# Fitting a nanobody to an ACT domain-containing protein

How does a binder cover a greasy patch while accommodating the charges around it? This site on an ACT domain-containing protein from Lachnospiraceae sets isoleucine, methionine and valine among acidic and basic side chains. Burying the nonpolar groups is generally favorable, whereas taking water from a charge is costly unless a polar partner replaces it.

Target sequence: MKLQDVLQKSTYSIEPGSYCVAKVTDSFDCANCFMVSKDDFETTVICKEEMMQESYLEIKKDYHLIGINVACPFYSPGFIAAISGKMALRDIPVLVVSTFSKDYFIIQGKDMDNAVLVLADLGIKRN

Starting nanobody, 113 residues: EVQLVESGGGVVQPGGSLRLSCVASRIDLSIRRTAWYRQTPGNQRDWLATIFSGGLKLYADSVKGRFTVSRDNAKNTVYLQMNSLRPEDTALYYCRDATYDYWGQGTLVTVSS

A model of the two together, with the target as the first chain:
């Protein structure tokens, strides 16, 4: 299946609410976080903003999660590049994370309207 | 100074409807992200809906299908249309400019028979 066909058969959804990206201590309760990543230097969480009242070392707020339902997961070379490249052309910074079934683009609130236009231009429809 | 003023709250029976208004001064809501929250006593504020400057809209699952956010740029006003109201919708409702974290003082909605 060609990349353009995969893009046009894929859909996206936007997770409700507003999210943050935060550096936390190892004692932080991650049970309700969207994502936890840990390397030798730090623990990072992605969570809804309301969960991060006072329990963080550093925080960046006002993010939104665009989840992409890929028509052919694991077999689509250039899928992330096509989306992220178009975002870059519009000066939209992205973070990209993946679960087993979805790719998520983490976008600042100010860029969400333009990010949705990028997805529409690629033929990816909102589910 | 920036002000957000909510209005339209009141007492309504279950199944009824209300429309809340958020009127802004000193900021232009047409180029901002405006969100609605509600708060019950003893609890944190719950996010309900956001309208983005380009018209993208997001809703919490608890209100999707019942509440609609909209904006009238000429009046610098964002609305929350609330239909099929339930007793658990009783709360103080706030609007927020998400860009700079400005909040209104809130408008009370009571849903009771």
């Amino acid at each position: 299946m060609k990349l353009q066909d995969v893009l046009q058969k894929s859909t996206y959804s936007i997770e409700p609410g507003s999210y943050c990206v935060a550096k936390v201590t190892d004692s932080f309760d991650c049970a309700n976080c969207f994502m936890v990543s840990k390397d030798d230097f730090e623990t990072t969480v992605i969570c809804k903003e309301e969960m991060m009242q006072e329990s963080y070392l550093e925080i960046k707020k006002d993010y939104h999660l665009i989840g992409i339902n890929v028509a052919c997961p694991f077999y689509s070379p250039g899928f992330i590049a096509a989306i992220s490249g178009k975002m870059a052309l519009r000066d939209i910074p992205v973070l990209v994370v993946s679960t087993f079934s979805k790719d998520y683009f983490i976008i600042q609130g100010k860029d969400m309207d333009n990010a949705v236009l990028v997805l529409a231009d690629l033929g990816i429809k909102r589910n | 100074e920036v002000q957000l003023v909510e209005s339209g709250g009141g007492v309504v029976q279950p199944g009824g409807s209300l429309r809340l208004s958020c009127v802004a001064s000193r900021i232009d809501l047409s180029i901002r992200r405006t969100a609605w929250y509600r708060q019950t006593p003893g609890n944190q504020r719950d996010w309900l809906a956001t309208i983005f400057s380009g018209g993208l809209k997001l809703y919490a699952d608890s209100v999707k299908g019942r509440f609609t956010v909209s904006r009238d740029n000429a009046k610098n006003t964002v609305y929350l249309q609330m239909n099929s109201l339930r007793p658990e919708d009783t709360a103080l409702y706030y609007c927020r400019d998400a860009t700079y974290d400005y909040w209104g003082q809130g408008t009370l909605v009571t849903v009771s028979s």

All structures and outcomes here are computed rather than measured, with each substitution judged by its predicted effect on the interface. Numbering runs sequentially along each chain and follows no antibody scheme.

At the start, the binder's CDR2 loop lays Phe52 against target His64, Gly109 and Met112, Leu56 against target Ile14, Met112 and Val116, and Leu58 against target Ile14. Binder Ser53 and Gly54 hydrogen-bond to target Asp113, and binder Lys57 makes a backbone hydrogen bond to target Arg126. The binder's framework Trp47 covers target Pro16 and Gly17, while its CDR1 residue Arg33 forms a salt bridge with target Asp62.

## 1. R33Y/Y59L

Would R33Y/Y59L be a step backward for this binder?

Result: Yes, predicted binding worsens.

Binder Arg33 pairs with target Asp62 and rests on target Gly109, while binder Tyr59 in CDR2 only grazes target Pro16. Tyrosine at 33 replaces a flexible cation with a neutral ring, and leucine at 59 removes a ring. The variant cannot be placed reliably, so its contacts are unknown and neither substitution can be singled out.

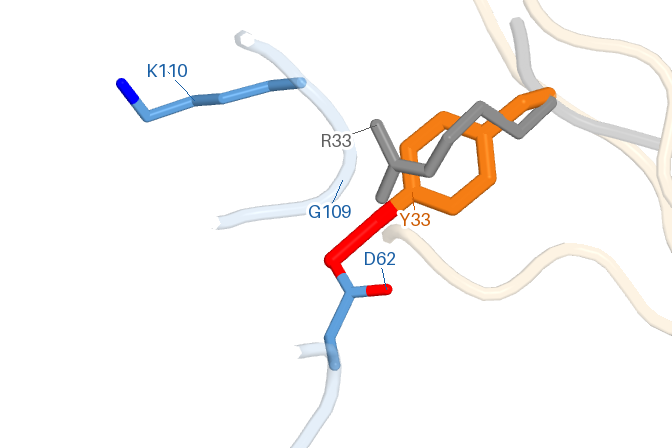
R33Y beside target Asp62, Gly109 and Lys110, with the old side chain gray, the new one orange and target residues blue. Throughout, dashed lines are the polar contacts of just the one model drawn; only those that persist from model to model count as bonds in the text.

## 2. R33Y/S53N

Is the R33Y/S53N variant predicted to bind more tightly than the running best, still the starting design?

Result: No; modelled binding is weaker.

Again the charge facing target Asp62 goes. In CDR2, the binder's Ser53, which hydrogen-bonds to target Asp113, becomes a longer amide. Two setbacks sharing R33Y cast suspicion on the tyrosine, but it is never tested alone and no dependable pose emerges.

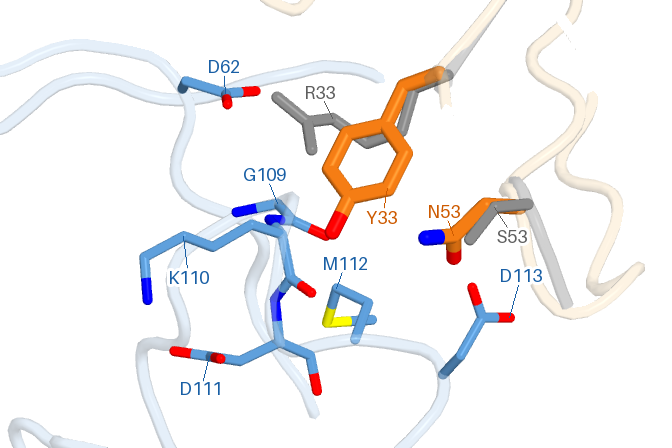
R33Y/S53N laid onto the earlier design's pose, near target Asp62 and Gly109 through Asp113.

## 3. L56V/L58N

Can you order L56V/L58N without expecting to lose binding?

Result: No, binding is predicted to drop.

Both binder leucines lie on target Ile14, and Leu56 also reaches target Met112 and Val116. Valine has a shorter reach and asparagine is polar, so the pair plausibly covers this nonpolar patch less well. The variant's placement is too uncertain to confirm that.

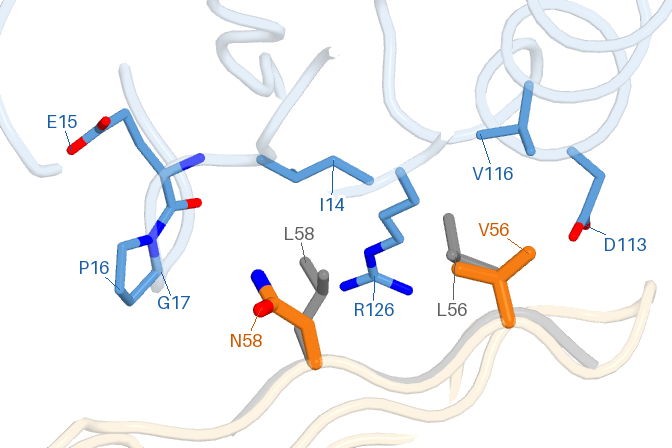
L56V/L58N laid onto the earlier pose, with target residues including Ile14, Val116 and Arg126.

## 4. R33F/L56F

After R33F/L56F, does predicted binding to the target go down?

Result: Yes, it goes down.

Phenylalanine at binder position 33 cannot form a salt bridge with target Asp62. At binder position 56 it stays hydrophobic, but brings a broad, flat ring to where leucine meets target Ile14, Met112 and Val116. Either ring could fit poorly, and there is no trustworthy pose to tell us which.

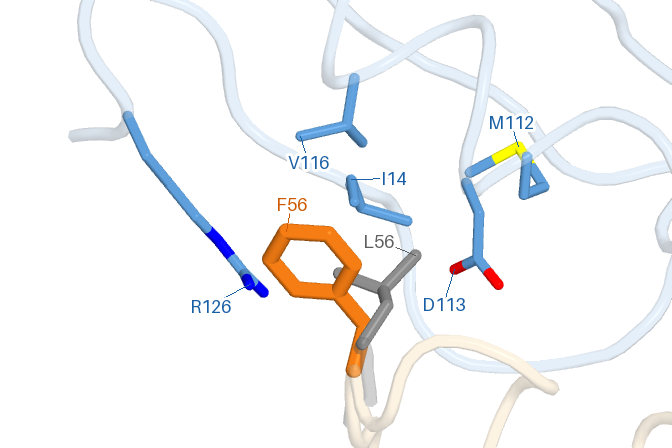
L56F among target Ile14, Met112, Asp113, Val116 and Arg126.

## 5. T99Q

Would T99Q set this binder back?

Result: No, it is a predicted step forward.

Binder position 99 lies in CDR3, and neither threonine nor the longer glutamine holds a steady contact with the target in this comparison. The contacts do not explain the gain. T99Q is carried forward into a new running best.

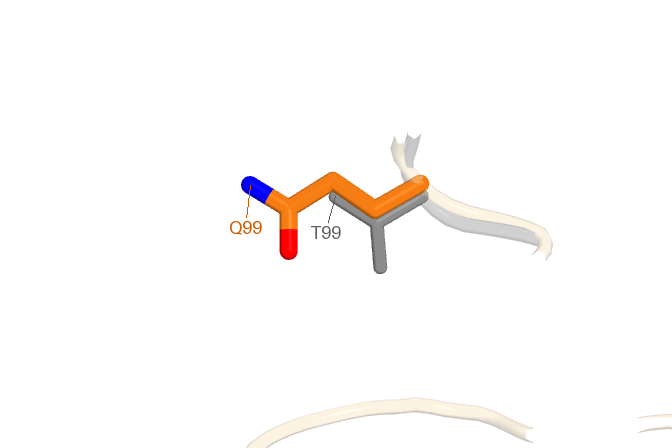
T99Q, with no target residue close enough to be drawn.

## 6. R32T

Does the R32T variant hold the target more tightly than the running best?

Result: Yes, it is predicted to bind more tightly.

Neither arginine nor threonine at this CDR1 position touches the target consistently, and the backbone hydrogen bond from binder Lys57 to target Arg126 is lost. Removing a positive charge or altering the loop's preferred shape might help indirectly, but the contacts offer no reason. R32T joins T99Q in the running best.

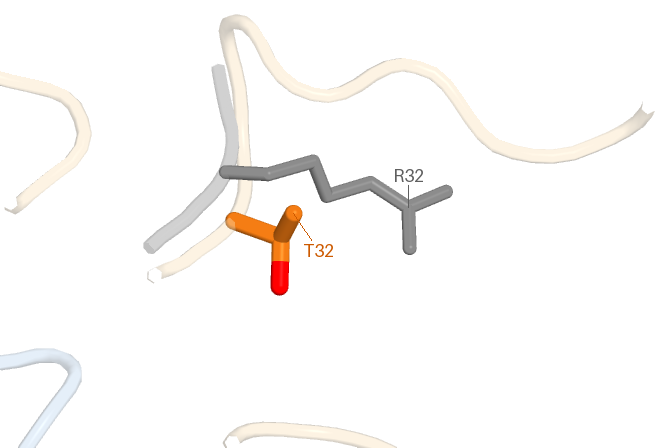
R32T, with no target residue near enough to appear.

## 7. Y59L/Q99R

Could you adopt Y59L/Q99R without worrying about binding?

Result: No, binding is expected to fall.

Binder position 59 brushes target Pro16 as either tyrosine or leucine. In the current running best, binder Gln99 lightly touches target Asp62, whereas arginine finds no steady partner despite its complementary charge. Such small differences leave the loss largely unexplained, and the binder keeps Tyr59 and Gln99.

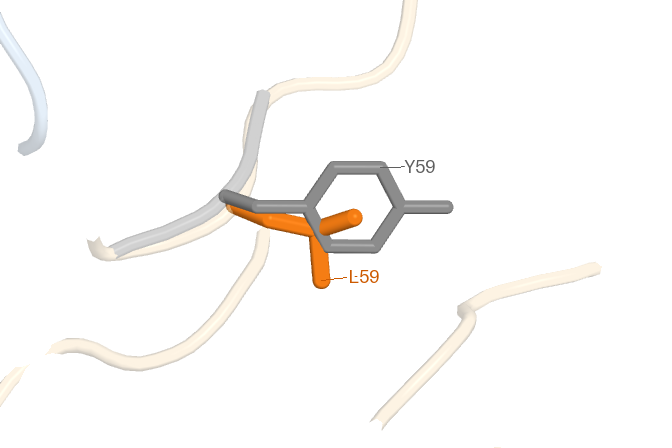
Y59L, with no target residue within drawing distance.

## 8. R33K/L56D

Does binding go down after R33K/L56D?

Result: Yes, predicted binding falls sharply.

Lysine keeps the positive charge facing target Asp62, though with a different reach. Aspartate is the more drastic change: binder Leu56 sits against target Ile14, Met112 and Val116, and now also makes a backbone hydrogen bond to target Asp113. A carboxylate there would face both nonpolar surface and another acid. That makes L56D the likelier cause, although the substitutions come together and yield no reliable pose.

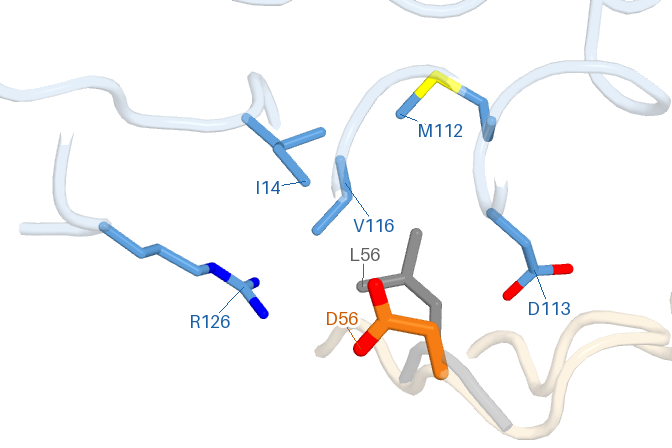
L56D laid onto the earlier pose, among target Ile14, Met112, Asp113, Val116 and Arg126.

## 9. S30G/R33T

Would S30G/R33T be a step backward?

Result: No, the prediction is a step forward.

Binder position 30 in CDR1 has no steady target contact before or after. Binder Thr33 gives up arginine's salt bridge and only skims target Asp62, Gly109 and Lys110. Elsewhere, binder Gly55 gains a backbone hydrogen bond to target Asp113, and binder Ala98 settles against target Asp62.

The salt bridge is therefore dispensable in this setting. A small polar residue may let the neighboring loops approach in a way the earlier rings do not, though the flexible glycine could also contribute. Both substitutions are carried forward.

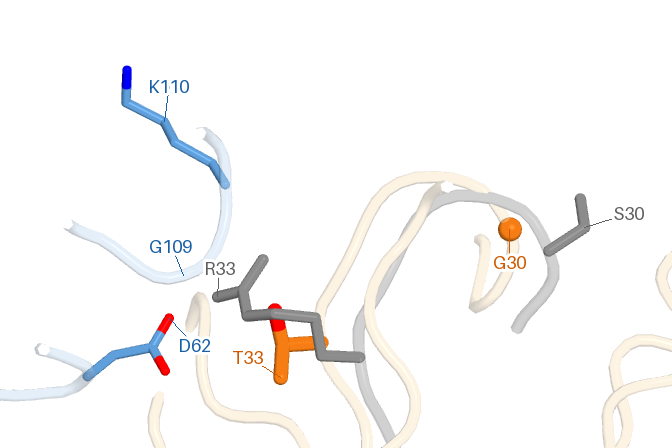
S30G/R33T with target Asp62, Gly109 and Lys110.

## 10. L58S

Does the L58S variant bind more tightly than the running best?

Result: No; computed binding is far weaker.

Binder Leu58 in CDR2 leans on target Ile14, and small, polar serine offers little surface to replace it. The variant has no well-defined position on the target, which suggests that the design, as it stands here, depends on this hydrophobic contact. Leucine stays.

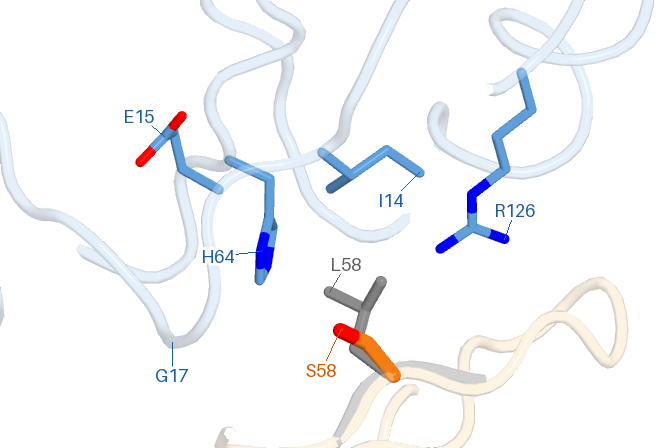
L58S laid onto the earlier pose, near target Ile14, Glu15, Gly17, His64 and Arg126.

## 11. F52Q/R96N

Can you order F52Q/R96N and expect to keep binding?

Result: No, a large drop is predicted.

Binder Phe52 covers target His64, Gly109 and Met112, while binder Arg96 in CDR3 forms a salt bridge with target Glu49 in the running best. Two neutral amides replace the ring and the charge at once. No credible pose results, and this pair alone cannot show which loss matters more.

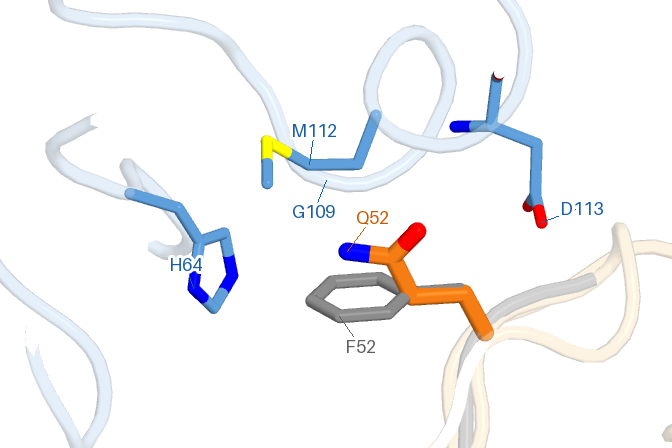
F52Q laid onto the earlier pose, beside target His64, Gly109, Met112 and Asp113.

## 12. G55P/A98G

After G55P/A98G, does predicted binding decline?

Result: No, it goes up instead.

In CDR2, binder Pro55 lacks an amide hydrogen to donate, and glycine's backbone hydrogen bond to target Asp113 gives way to a light touch. In CDR3, binder Gly98 lacks the methyl group that rested on target Asp62 and now barely reaches it. Binder Thr33, meanwhile, gains both a hydrogen bond and close packing with that aspartate.

Proline may stiffen CDR2, and glycine may make room for the threonine, but their effects are not separated. Both enter the running best.

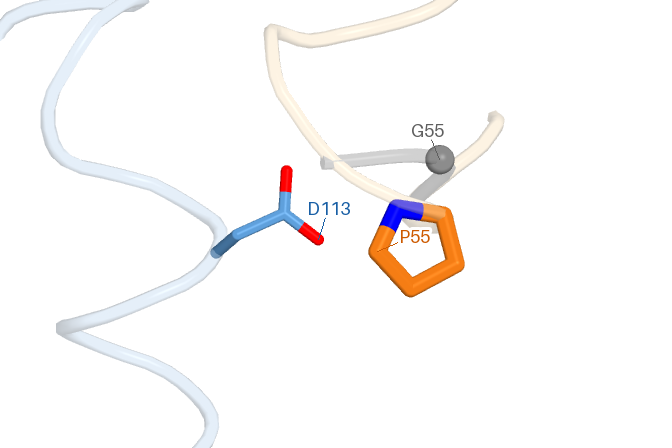
G55P beside target Asp113.

## 13. R96E

Would R96E move this binder backward?

Result: Yes, modelled binding worsens.

Binder Arg96 pairs with target Glu49. Glutamate reverses the charge and leaves two carboxylates close together, so repulsion is a reasonable explanation for the loss.

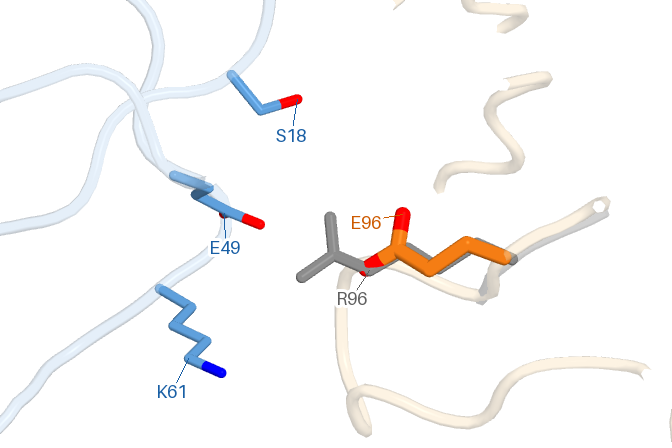
R96E with target Ser18, Glu49 and Lys61.

## 14. R96H

Is the R96H variant a tighter binder than the running best?

Result: No, predicted binding is essentially unchanged.

Histidine, mostly neutral, makes only glancing contact with target Glu49, yet losing the salt bridge has no clear cost. Read alongside R96E, this suggests that avoiding a negative charge at binder position 96 matters more than supplying a positive one. The running best keeps arginine.

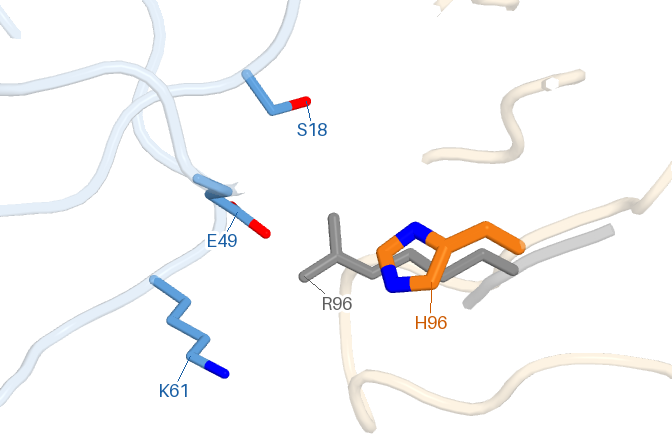
R96H with target Ser18, Glu49 and Lys61.

## 15. D28N

Can you make D28N without sacrificing binding?

Result: Yes, binding is expected to hold steady.

Binder position 28 in CDR1 has no lasting target contact as either aspartate or asparagine. Removing its charge while keeping its shape appears to matter little, and the substitution is not carried forward.

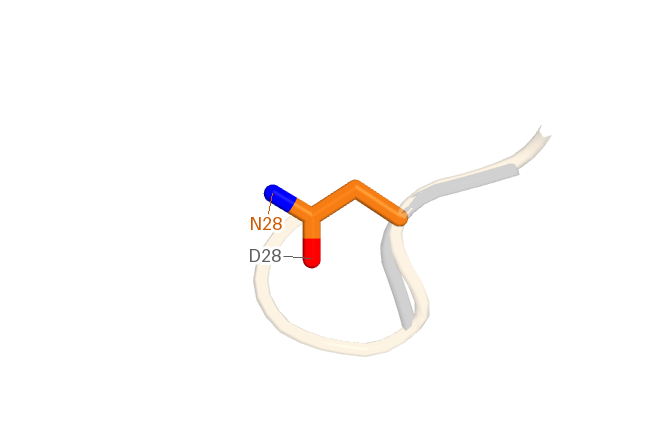
D28N, with no target residue close enough to show.

## 16. G98H

With G98H in place, does binding go down?

Result: Yes, predicted binding goes down a long way.

Binder Gly98 scarcely touches target Asp62, whereas histidine presses against it and hydrogen-bonds to target Glu49. These added contacts do not explain the loss. The ring may crowd the area or strip water from the acids, or the loop may favor a backbone shape that suits glycine. Glycine stays.

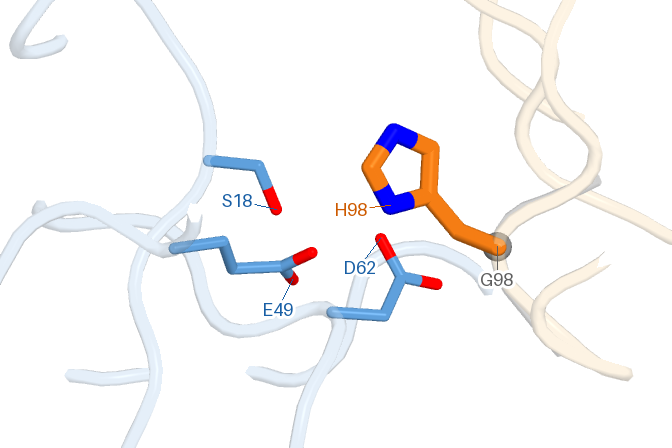
G98H near target Ser18, Glu49 and Asp62.

## 17. F52L

Does the F52L variant bind the target more tightly than the running best?

Result: No; modelled binding is much weaker.

Leucine remains hydrophobic but lacks the flat ring that binder Phe52 spreads over target His64, Gly109 and Met112, and the variant cannot be positioned with confidence. Size and aromatic shape probably both matter. Losing this ring could also account for the F52Q/R96N outcome.

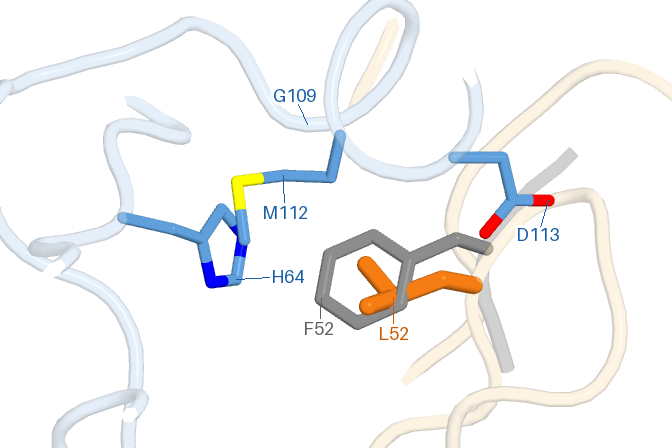
F52L beside target His64, Gly109, Met112 and Asp113.

## 18. D28N/L58S

Would D28N/L58S be a step backward for this binder?

Result: No, the prediction is more like standing still.

Binder position 28 still makes no steady contact, and binder Ser58 only brushes target Ile14, where leucine sits snugly. Elsewhere, binder Ser53 and Lys57 gain backbone hydrogen bonds to target Asp113 and Arg126, respectively, and binder Leu56 gains packing against target Asp113.

These gains may offset the missing leucine. L58S is very costly in variant 10, but it now comes with D28N in a design carrying G55P/A98G, so its effect appears to depend on context. The running best is unchanged.

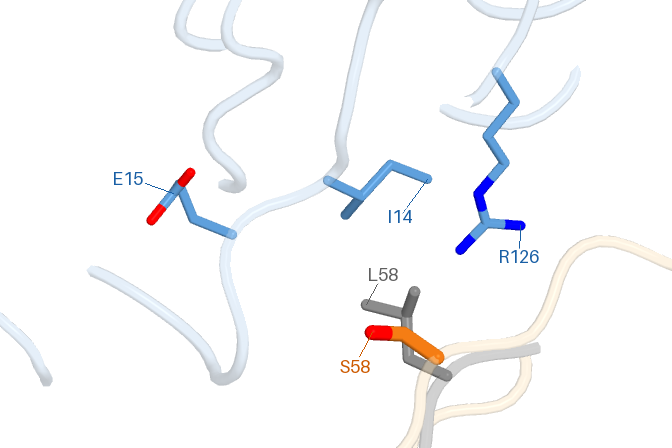
L58S near target Ile14, Glu15 and Arg126.

## The overall best design

Variant 12 is the overall best. It carries S30G/R32T/R33T/G55P/A98G/T99Q, and its confidently predicted interface is far better than that of the starting design.

Final sequence: EVQLVESGGGVVQPGGSLRLSCVASRIDLGITTTAWYRQTPGNQRDWLATIFSGPLKLYADSVKGRFTVSRDNAKNTVYLQMNSLRPEDTALYYCRDGQYDYWGQGTLVTVSS

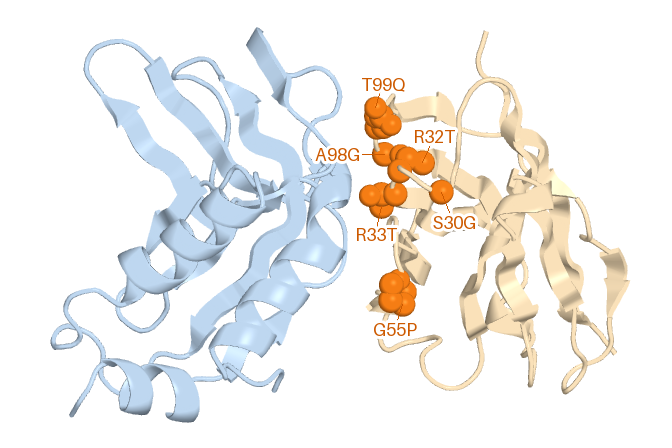
The final complex, with the target pale blue, the binder pale orange and side chains that differ from the start as orange spheres.

## What this target wants from a binder

The predictions favor a hydrophobic center built on binder Phe52 and Leu56. Keep the aromatic ring over target His64, Gly109 and Met112, since even leucine falls well short. Leucine is the best-supported choice against target Ile14, Met112 and Val116, although its replacements are tested only in pairs. Binder Leu58 adds cover for target Ile14 that is dispensable in one context, while binder Trp47, never varied, covers target Pro16 and Gly17.

Around that center, binder Gly54 and Leu56 make backbone hydrogen bonds to target Asp113. Near target Asp62, the predictions favor small binder residues, with Thr33 supplying a hydrogen bond and Gly98 apparently leaving room. Facing target Glu49, binder position 96 accepts arginine or histidine. Binder Asp101 forms a salt bridge with target Lys61 but also lies near target Glu49, a trade-off that remains untested.

The predictions argue against an acid at binder position 96, a bulky side chain at 98 and loss of the ring at 52. With less certainty, they also disfavor aromatic residues at 33 and a negative charge at 56.